How does an antibody grip a surface that mixes charged side chains, small hydrophobic patches and exposed backbone? That is the problem posed by this HMA domain-containing protein from Methylobacteriaceae, where the site spans loops and neighbouring helices. All structures and binding effects here are predicted, and none is measured.

The target: MSDRPKASLSKVTFTVPGMICDGCAEKVRDAVLGVPGVHQAKPSTWHKRVTVTFEASRIEPGQIRSALDSAGFETGAVRP

The starting antibody Fv: VH: QVQLQQSGAELVKPGASVKISCKASGVTSTSYFINWVKQRPGKGLEWIGQINPNSGNTNYNGKFKGKATLTADKSSSTAYMQLSSLSSEDSAVYFCARNLFKIKGGALDYWGQGTSVTVSS VL: DIQMTQTTSSLSASLGDRVTISCRASQDISKFLNWYQQKPDGTVKLLIYYTSKLQSGVPSRFSGSGSGTDYSLTISNLEQEDIATYFCQQTKSSTSTFGGGTKLEIK

The predicted pose of the binder on its target:
């Protein structure tokens, strides 16, 4: 491995009670992917959660929460 | 009304340090970064780094590590940038700019007026 | 670092014209591209974020487009107040970078 390792990735899961349909899930995914440093967003309408993979050195979970709020989705407790 | 008020112009000697302030007012959100950007005369813009003034978390452009130090005072809603070991290459206008978390794409949605730093030769 | 290139450093146009300012990234930036206007007095404002989203208070004659490495800002119906330098910025990488700027002058 050279002097430049890959960015360290972390995961966080937000509960999203209003994500009740596939269209809502796509809006959730799009909102989260618009945050610089997010690599992956996996929404689940069944569990009403989104799991987000992101660059830990760069992103605070509050950025992801703010993106969801701005898209019209209230978020519940963060689950590790 | 949102306002980012920067401290006034600085005329400084080579080798000295300077500390520039950026006070946020009219802001109802605590969910933002304050970013710092350098503009030399006739040159483009260089991103220096950012700080979350509530958490103190920073991220720097590697080019400015050791040159710039970002701090914040949560109680006064003020961010600071200290520039050390000043040389003529540090003569520039320095902007603070807000990245509101809810704005997509990491954009700098509001900019301070700029602070001119002149390093005397 | 991702290099941002604005090949046109200076451009002249007439009032009422439509102008397009280009910005190219050295690698894919996945629409993480913002546009700023710097007026002659030095003040800077956000115009367009995330490639094509118009910032609140910005006239609709400004628009943005692009994908991958190639992005553009279009100003339709050019007005006197549009005299400024325009910068693109990528936020894809952890070190953000700006294009060199395009100075717009009115004939």
């Amino acid at each position: 491995m050279s002097d430049r390792p890959k960015a360290s990735l972390s995961k966080v899961t937000f509960t999203v009670p209003g994500m009740i349909c596939d269209g809502c899930a796509e809006k959730v995914r799009d909102a989260v992917l618009g945050v610089p440093g997010v690599h992956q967003a996996k929404p689940s309408t069944w569990h009403k959660r989104v799991t987000v993979t992101f660059e830990a050195s760069r992103i605070e979970p509050g950025q992801i929460r703010s993106a969801l709020d701005s898209a019209g989705f209230e978020t519940g407790a963060v689950r590790p | 009304q949102v306002q980012l008020q920067q401290s006034g112009a600085e005329l400084v000697k080579p080798g000295a340090s300077v500390k520039i302030s950026c006070k946020a007012s009219g802001v109802t959100s605590t969910s933002y970064f304050i970013n710092w950007v350098k503009q030399r005369p006739g040159k483009g813009l260089e991103w220096i780094g950012q700080i979350n003034p509530n958490s103190g978390n920073t991220n720097y452009n590697g080019k400015f590590k050791g040159k710039a130090t970002l701090t914040a005072d949560k109680s006064s809603s003020t961010a600071y940038m200290q520039l050390s070991s000043l040389s003529s290459e540090d003569s520039a206008v320095y902007f603070c700019a807000r990245n509101l978390f809810k704005i997509k794409g990491g954009a700098l949605d509001y900019w301070g007026q700029g602070t001119s730093v002149t390093v005397s030769s | 670092d991702i290099q941002m290139t604005q090949t046109t450093s200076s451009l002249s146009a007439s009032l009422g014209d439509r102008v397009t300012i280009s910005c190219r990234a050295s690698q894919d930036i996945s629409k993480f591209l913002n546009w700023y206007q710097q007026k002659p007095d030095g003040t800077v404002k956000l115009l367009i974020y995330y490639t094509s989203k118009l910032q609140s208070g910005v006239p609709s004659r400004f628009s943005g487009s692009g994908s991958g490495t190639d992005y553009s800002l279009t100003i339709s119906n050019l007005e006197q107040e549009d005299i400024a330098t325009y910068f693109c910025q990528q936020t894809k990488s952890s070190t953000s970078t700006f294009g060199g700027g395009t100075k717009l002058e009115i004939k």

Numbering runs sequentially along each chain. Antibody residues are marked heavy or light; all others belong to the target. Each round edits the template, the best design so far, and is judged against it.

Should we expect heavy serine 55 to asparagine, with light threonine 91 to valine, to keep, gain or lose binding? Likely to lose a great deal. In the template, heavy Ser55 hydrogen-bonds to Glu60, while light Thr91 rests on Pro36 and bonds to Arg58 through its backbone. Asparagine may be too long for the serine's bond, but the variant has no reliable pose to check.

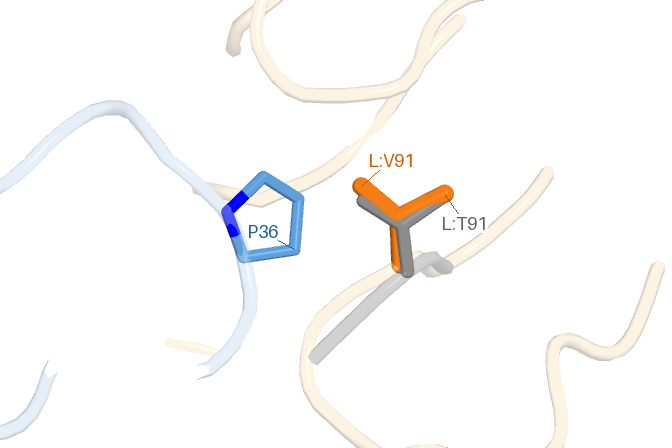
Light threonine 91 to valine near Pro36, overlaid on the template pose, with the old side chain gray, the new orange and target residues blue. Throughout, dashed lines are the polar contacts of just the one model drawn; the text follows the consensus of the predictions, so the two can differ.

Is light phenylalanine 32 to tyrosine, with light serine 94 to arginine, harmful or helpful? Very harmful, the prediction says. Light Phe32 covers Gly34, Val35 and Pro36, and light Ser94 lies against Arg58. No dependable placement emerges, possibly because the new arginine repels the target's.

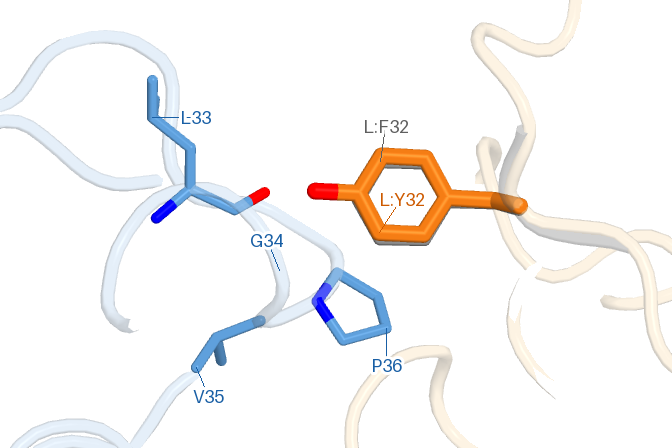
Light phenylalanine 32 to tyrosine, overlaid on the template pose beside Leu33 to Pro36.

Does heavy glycine 105 to tyrosine, with light serine 94 to glutamate, improve binding? No, predicted binding falls sharply. Glutamate could in principle pair with Arg58, yet the complex is left uncertain. Heavy Gly105 bonds to Gly34 backbone to backbone, a close approach that a ring may obstruct.

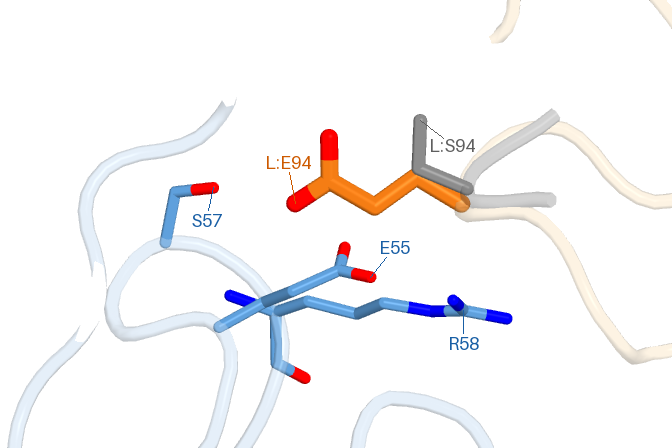
Light serine 94 to glutamate, overlaid on the template pose near Glu55, Ser57 and Arg58.

Is complex formation favoured by heavy serine 55 to arginine with light phenylalanine 32 to tryptophan? It is strongly disfavoured in the model. Arginine offers Glu60 an opposite charge and tryptophan offers Pro36 a broader ring, but no convincing pose results. Both may outgrow the available space.

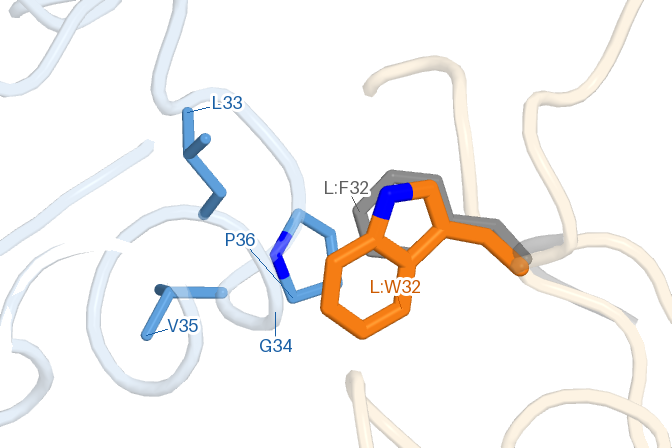
Light phenylalanine 32 to tryptophan, overlaid on the template pose beside Leu33 to Pro36.

What should we expect from heavy phenylalanine 101 to asparagine with heavy glycine 105 to tyrosine? A large predicted loss. Heavy Phe101 lies against Gly62 and Gln63, and a small amide would cover less of that helix. Crowding near Gly34 could equally explain the unsettled complex.

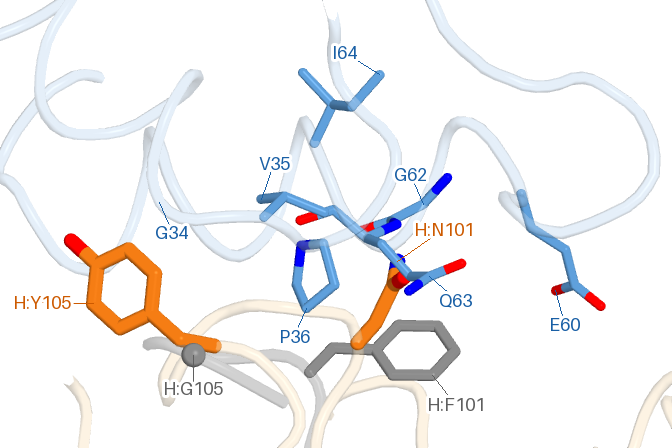
Heavy phenylalanine 101 to asparagine and glycine 105 to tyrosine, overlaid on the template pose near Gly34, Gly62 and Gln63.

Does heavy lysine 102 to phenylalanine, with light serine 94 to isoleucine, hurt or help? It is predicted to hurt badly. Heavy Lys102 only grazes Ser66 and Ser70, and light Ser94 meets Arg58. Hydrophobic replacements may suit these polar neighbours poorly, though no trustworthy pose shows this.

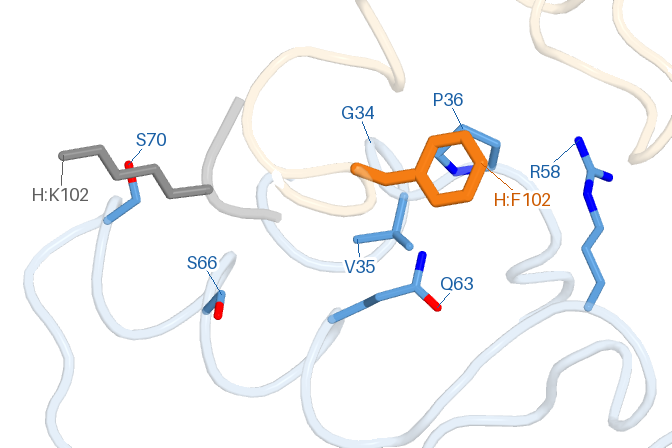
Heavy lysine 102 to phenylalanine, overlaid on the template pose near Ser66 and Ser70.

Is binding better with heavy phenylalanine 101 to tyrosine and light threonine 91 to alanine? No, it is computed to be much worse. One edit adds a hydroxyl near Gly62 and Gln63, where burying it could be costly; the other trims the side chain against Pro36. The docking becomes too uncertain to separate them.

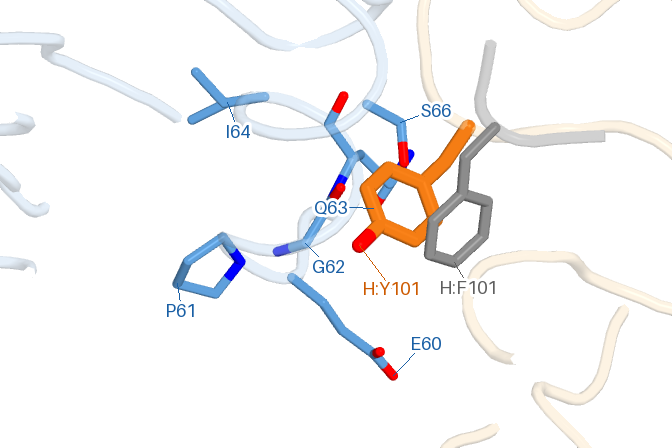
Heavy phenylalanine 101 to tyrosine, overlaid on the template pose near Gly62 and Gln63.

Do heavy serine 31 to threonine and light threonine 91 to tyrosine favour the complex? The model strongly disfavours it. Heavy Ser31 merely brushes Ser66, so the new ring beside Pro36 is the likelier difficulty, although no firm pose confirms a clash.

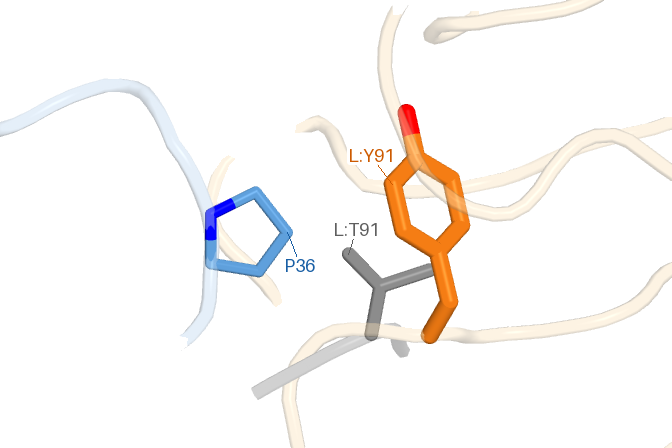
Light threonine 91 to tyrosine near Pro36.

Will heavy asparagine 57 to lysine, with heavy leucine 100 to aspartate, keep, gain or lose binding? Likely to gain. Heavy Asn57 hydrogen-bonds to Glu60; the longer lysine instead reaches the backbone of Ser57 and lies along Arg58 and Glu60, whose charge may suit it. Heavy Asn52 gives up its packing against Glu60. Heavy position 100 makes no lasting contact before or after, but an indirect contribution is possible. Both edits enter the template.

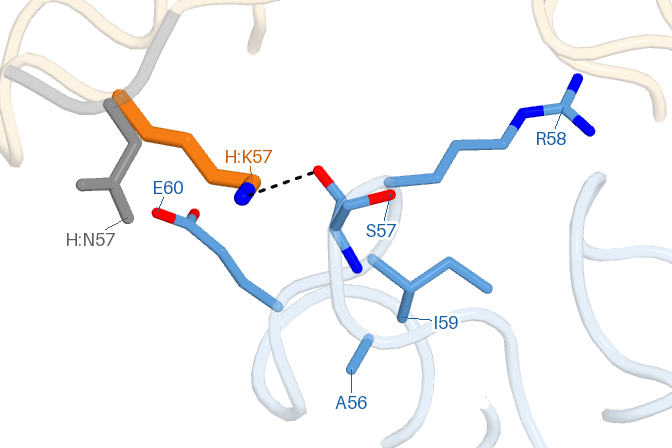
Heavy asparagine 57 to lysine beside Ala56 to Glu60.

Is light threonine 91 to leucine, with light lysine 92 to arginine, harmful or helpful? Harmful, by prediction. Both positions keep their backbone bonds to Arg58, and the leucine still meets Pro36. The cost may lie elsewhere: heavy Lys57 slips off Arg58 toward Ala56, and heavy Asn59 loses a bond to the Ser57 backbone.

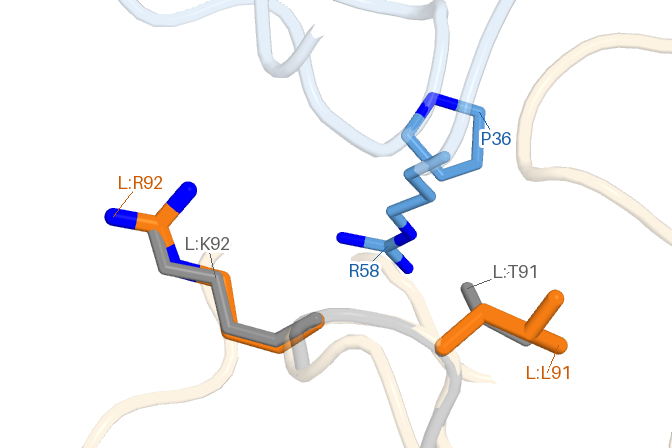
Light threonine 91 to leucine and lysine 92 to arginine near Pro36 and Arg58.

Does heavy leucine 108 to methionine, with light threonine 91 to leucine, strengthen binding? No, predicted binding drops. Neither residue at heavy 108 holds the target, and light Leu91 preserves the threonine's contacts. Heavy Lys57 leaves Arg58 and trades the Ser57 backbone for that of Ala56, which does not clearly explain the loss.

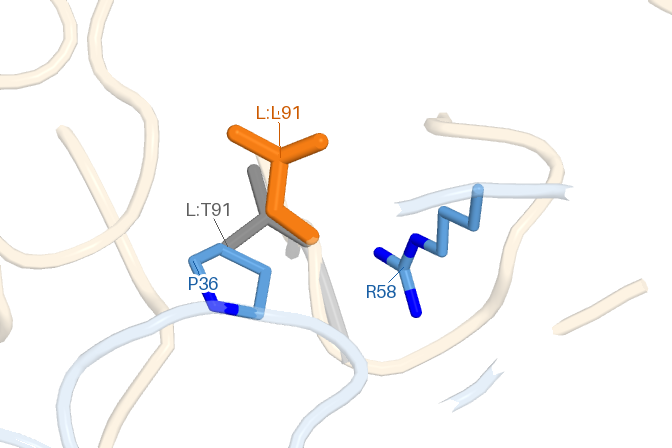
Light threonine 91 to leucine near Pro36 and Arg58.

Is the complex favoured by heavy asparagine 52 to glycine with light threonine 91 to alanine? Disfavoured, in the model. Glycine cannot make heavy Asn52's hydrogen bond to Glu60, and alanine keeps the backbone bond to Arg58 but loses Pro36. Heavy Phe101 gains Val35 and Ile59, apparently too little compensation.

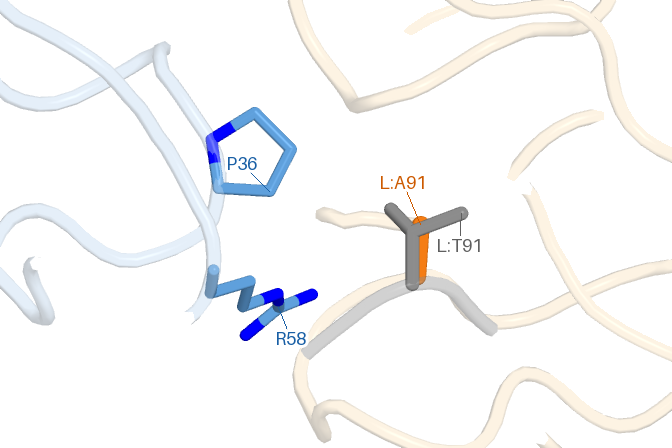
Light threonine 91 to alanine near Pro36 and Arg58.

How should light phenylalanine 32 to tyrosine, with light lysine 92 to tryptophan, fare? It is expected to lose binding. The tyrosine hydrogen-bonds to the backbones of Leu33 and Val35 but no longer covers Gly34. The tryptophan retains the backbone bond to Arg58, while heavy Lys57 leaves that residue. New hydrogen bonds need not repay the cost of displacing water.

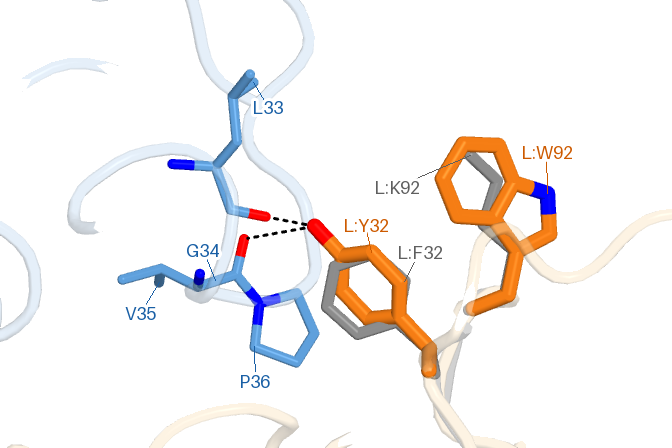
Light phenylalanine 32 to tyrosine and lysine 92 to tryptophan, with Leu33 to Pro36.

Does heavy phenylalanine 33 to arginine, with light threonine 91 to histidine, harm or help? The predicted harm is large. Heavy Phe33 leans on Gln63 and light Thr91 on Pro36. The bulky polar replacements may be hard to bury, and no credible arrangement appears.

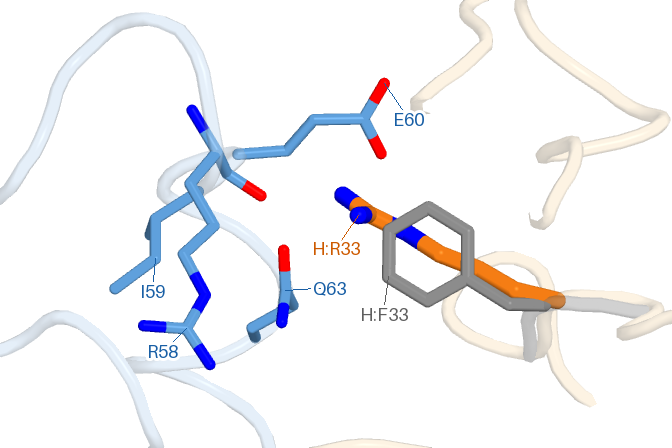
Heavy phenylalanine 33 to arginine, overlaid on the template pose near Arg58, Ile59, Glu60 and Gln63.

Does light phenylalanine 32 to tyrosine, with light serine 93 to glycine, raise binding? No, computed binding falls steeply. Light Ser93 bonds to Arg58 through its backbone, which glycine may make too flexible. The pose is now unreliable, whereas the same tyrosine allowed one alongside light Trp92, so suspicion leans toward the glycine.

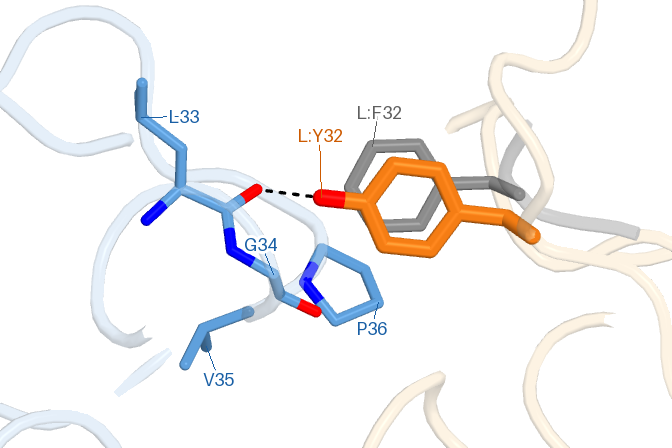
Light phenylalanine 32 to tyrosine beside Leu33 to Pro36.

Do heavy lysine 57 to asparagine and light lysine 92 to arginine favour the complex? They are predicted to disfavour it strongly. The asparagine recovers its bond to Glu60, but both heavy 57 and heavy Asn59 let go of the Ser57 backbone. Light Arg92 keeps its backbone bond to Arg58. Since that arginine featured in a milder loss earlier, the lysine's reach probably matters.

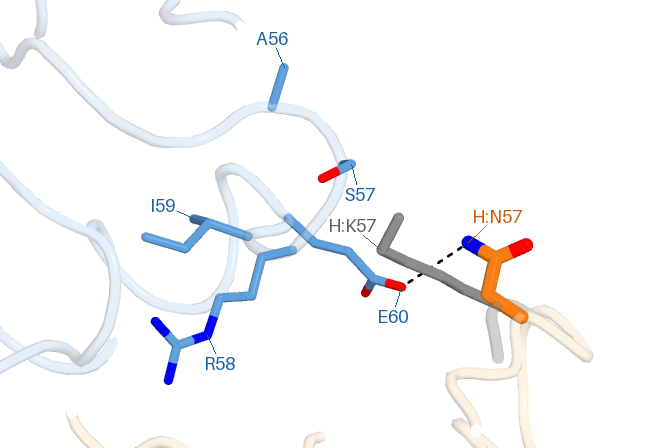
Heavy lysine 57 to asparagine beside Ala56 to Glu60.

Would heavy phenylalanine 33 to valine, with heavy glycine 105 to serine, keep, gain or lose binding? Likely to lose heavily. Valine offers Gln63 less surface than the ring, and even serine may crowd the backbone approach to Gly34. With the pose unresolved, either could be responsible.

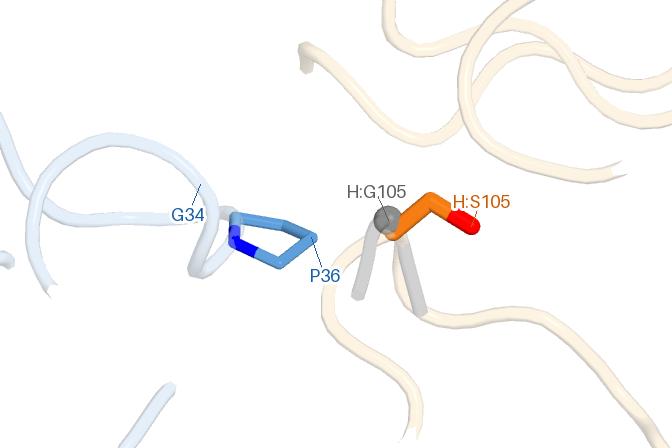
Heavy glycine 105 to serine near Gly34 and Pro36.

Is heavy asparagine 99 to glutamine, with light threonine 91 to leucine, harmful or helpful? Helpful, the prediction says. Heavy Asn99 has no stable contact, while the longer glutamine just reaches Pro36. Light Leu91 leaves Pro36 but keeps its backbone bond to Arg58. Heavy Phe33 gains Ile59, and heavy Gln50 bonds to the Arg58 backbone, suggesting a better seating. Heavy Lys57 shifts toward Ala56 and heavy Asn59 releases Ser57, as in some losing rounds, so these shifts cannot decide the outcome alone. The leucine lost with other partners, which points to the glutamine or the combination. Both edits are kept.

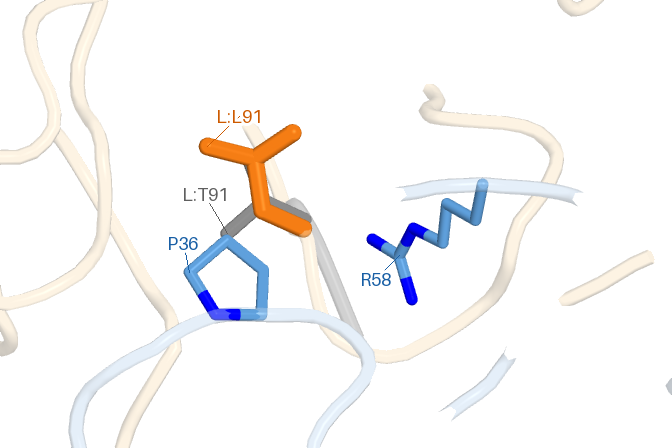
Light threonine 91 to leucine near Pro36 and Arg58.

This design is the best overall, with predicted binding far better than the start and a confidently modelled interface. It carries heavy Lys57, Gln99 and Asp100, and light Leu91.

Its sequence: VH: QVQLQQSGAELVKPGASVKISCKASGVTSTSYFINWVKQRPGKGLEWIGQINPNSGKTNYNGKFKGKATLTADKSSSTAYMQLSSLSSEDSAVYFCARQDFKIKGGALDYWGQGTSVTVSS VL: DIQMTQTTSSLSASLGDRVTISCRASQDISKFLNWYQQKPDGTVKLLIYYTSKLQSGVPSRFSGSGSGTDYSLTISNLEQEDIATYFCQQLKSSTSTFGGGTKLEIK

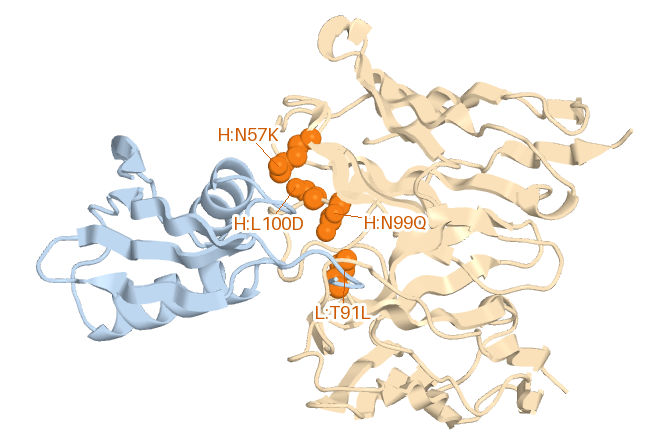
The final complex, with the target pale blue, the antibody pale orange and side chains that differ from the start as orange spheres.

What, then, does this target want? The predictions favour plain aromatic rings over its hydrophobic patches: light Phe32 on Gly34 to Pro36, heavy Phe33 on Ile59 and Gln63, and heavy Phe101 on Val35, Pro36, Ile59 and Gln63. Around Glu60 they favour short hydrogen-bonding side chains at heavy 52 and 55, with a long lysine at heavy 57 reaching the loop backbone. Arg58 is held by the backbone of light 91 to 93 and by heavy Gln50. Heavy Lys102 forms a salt bridge with Asp69 in the final model, and heavy Lys104 and Gly105 sit against Gly34.

The predictions discourage replacing those phenylalanines, enlarging heavy Gly105, heavy Ser55 or light Ser94, and putting a ring at light 91, where leucine is favoured only alongside heavy Gln99. Because every round changes a pair of residues, these preferences remain inferences about any single position.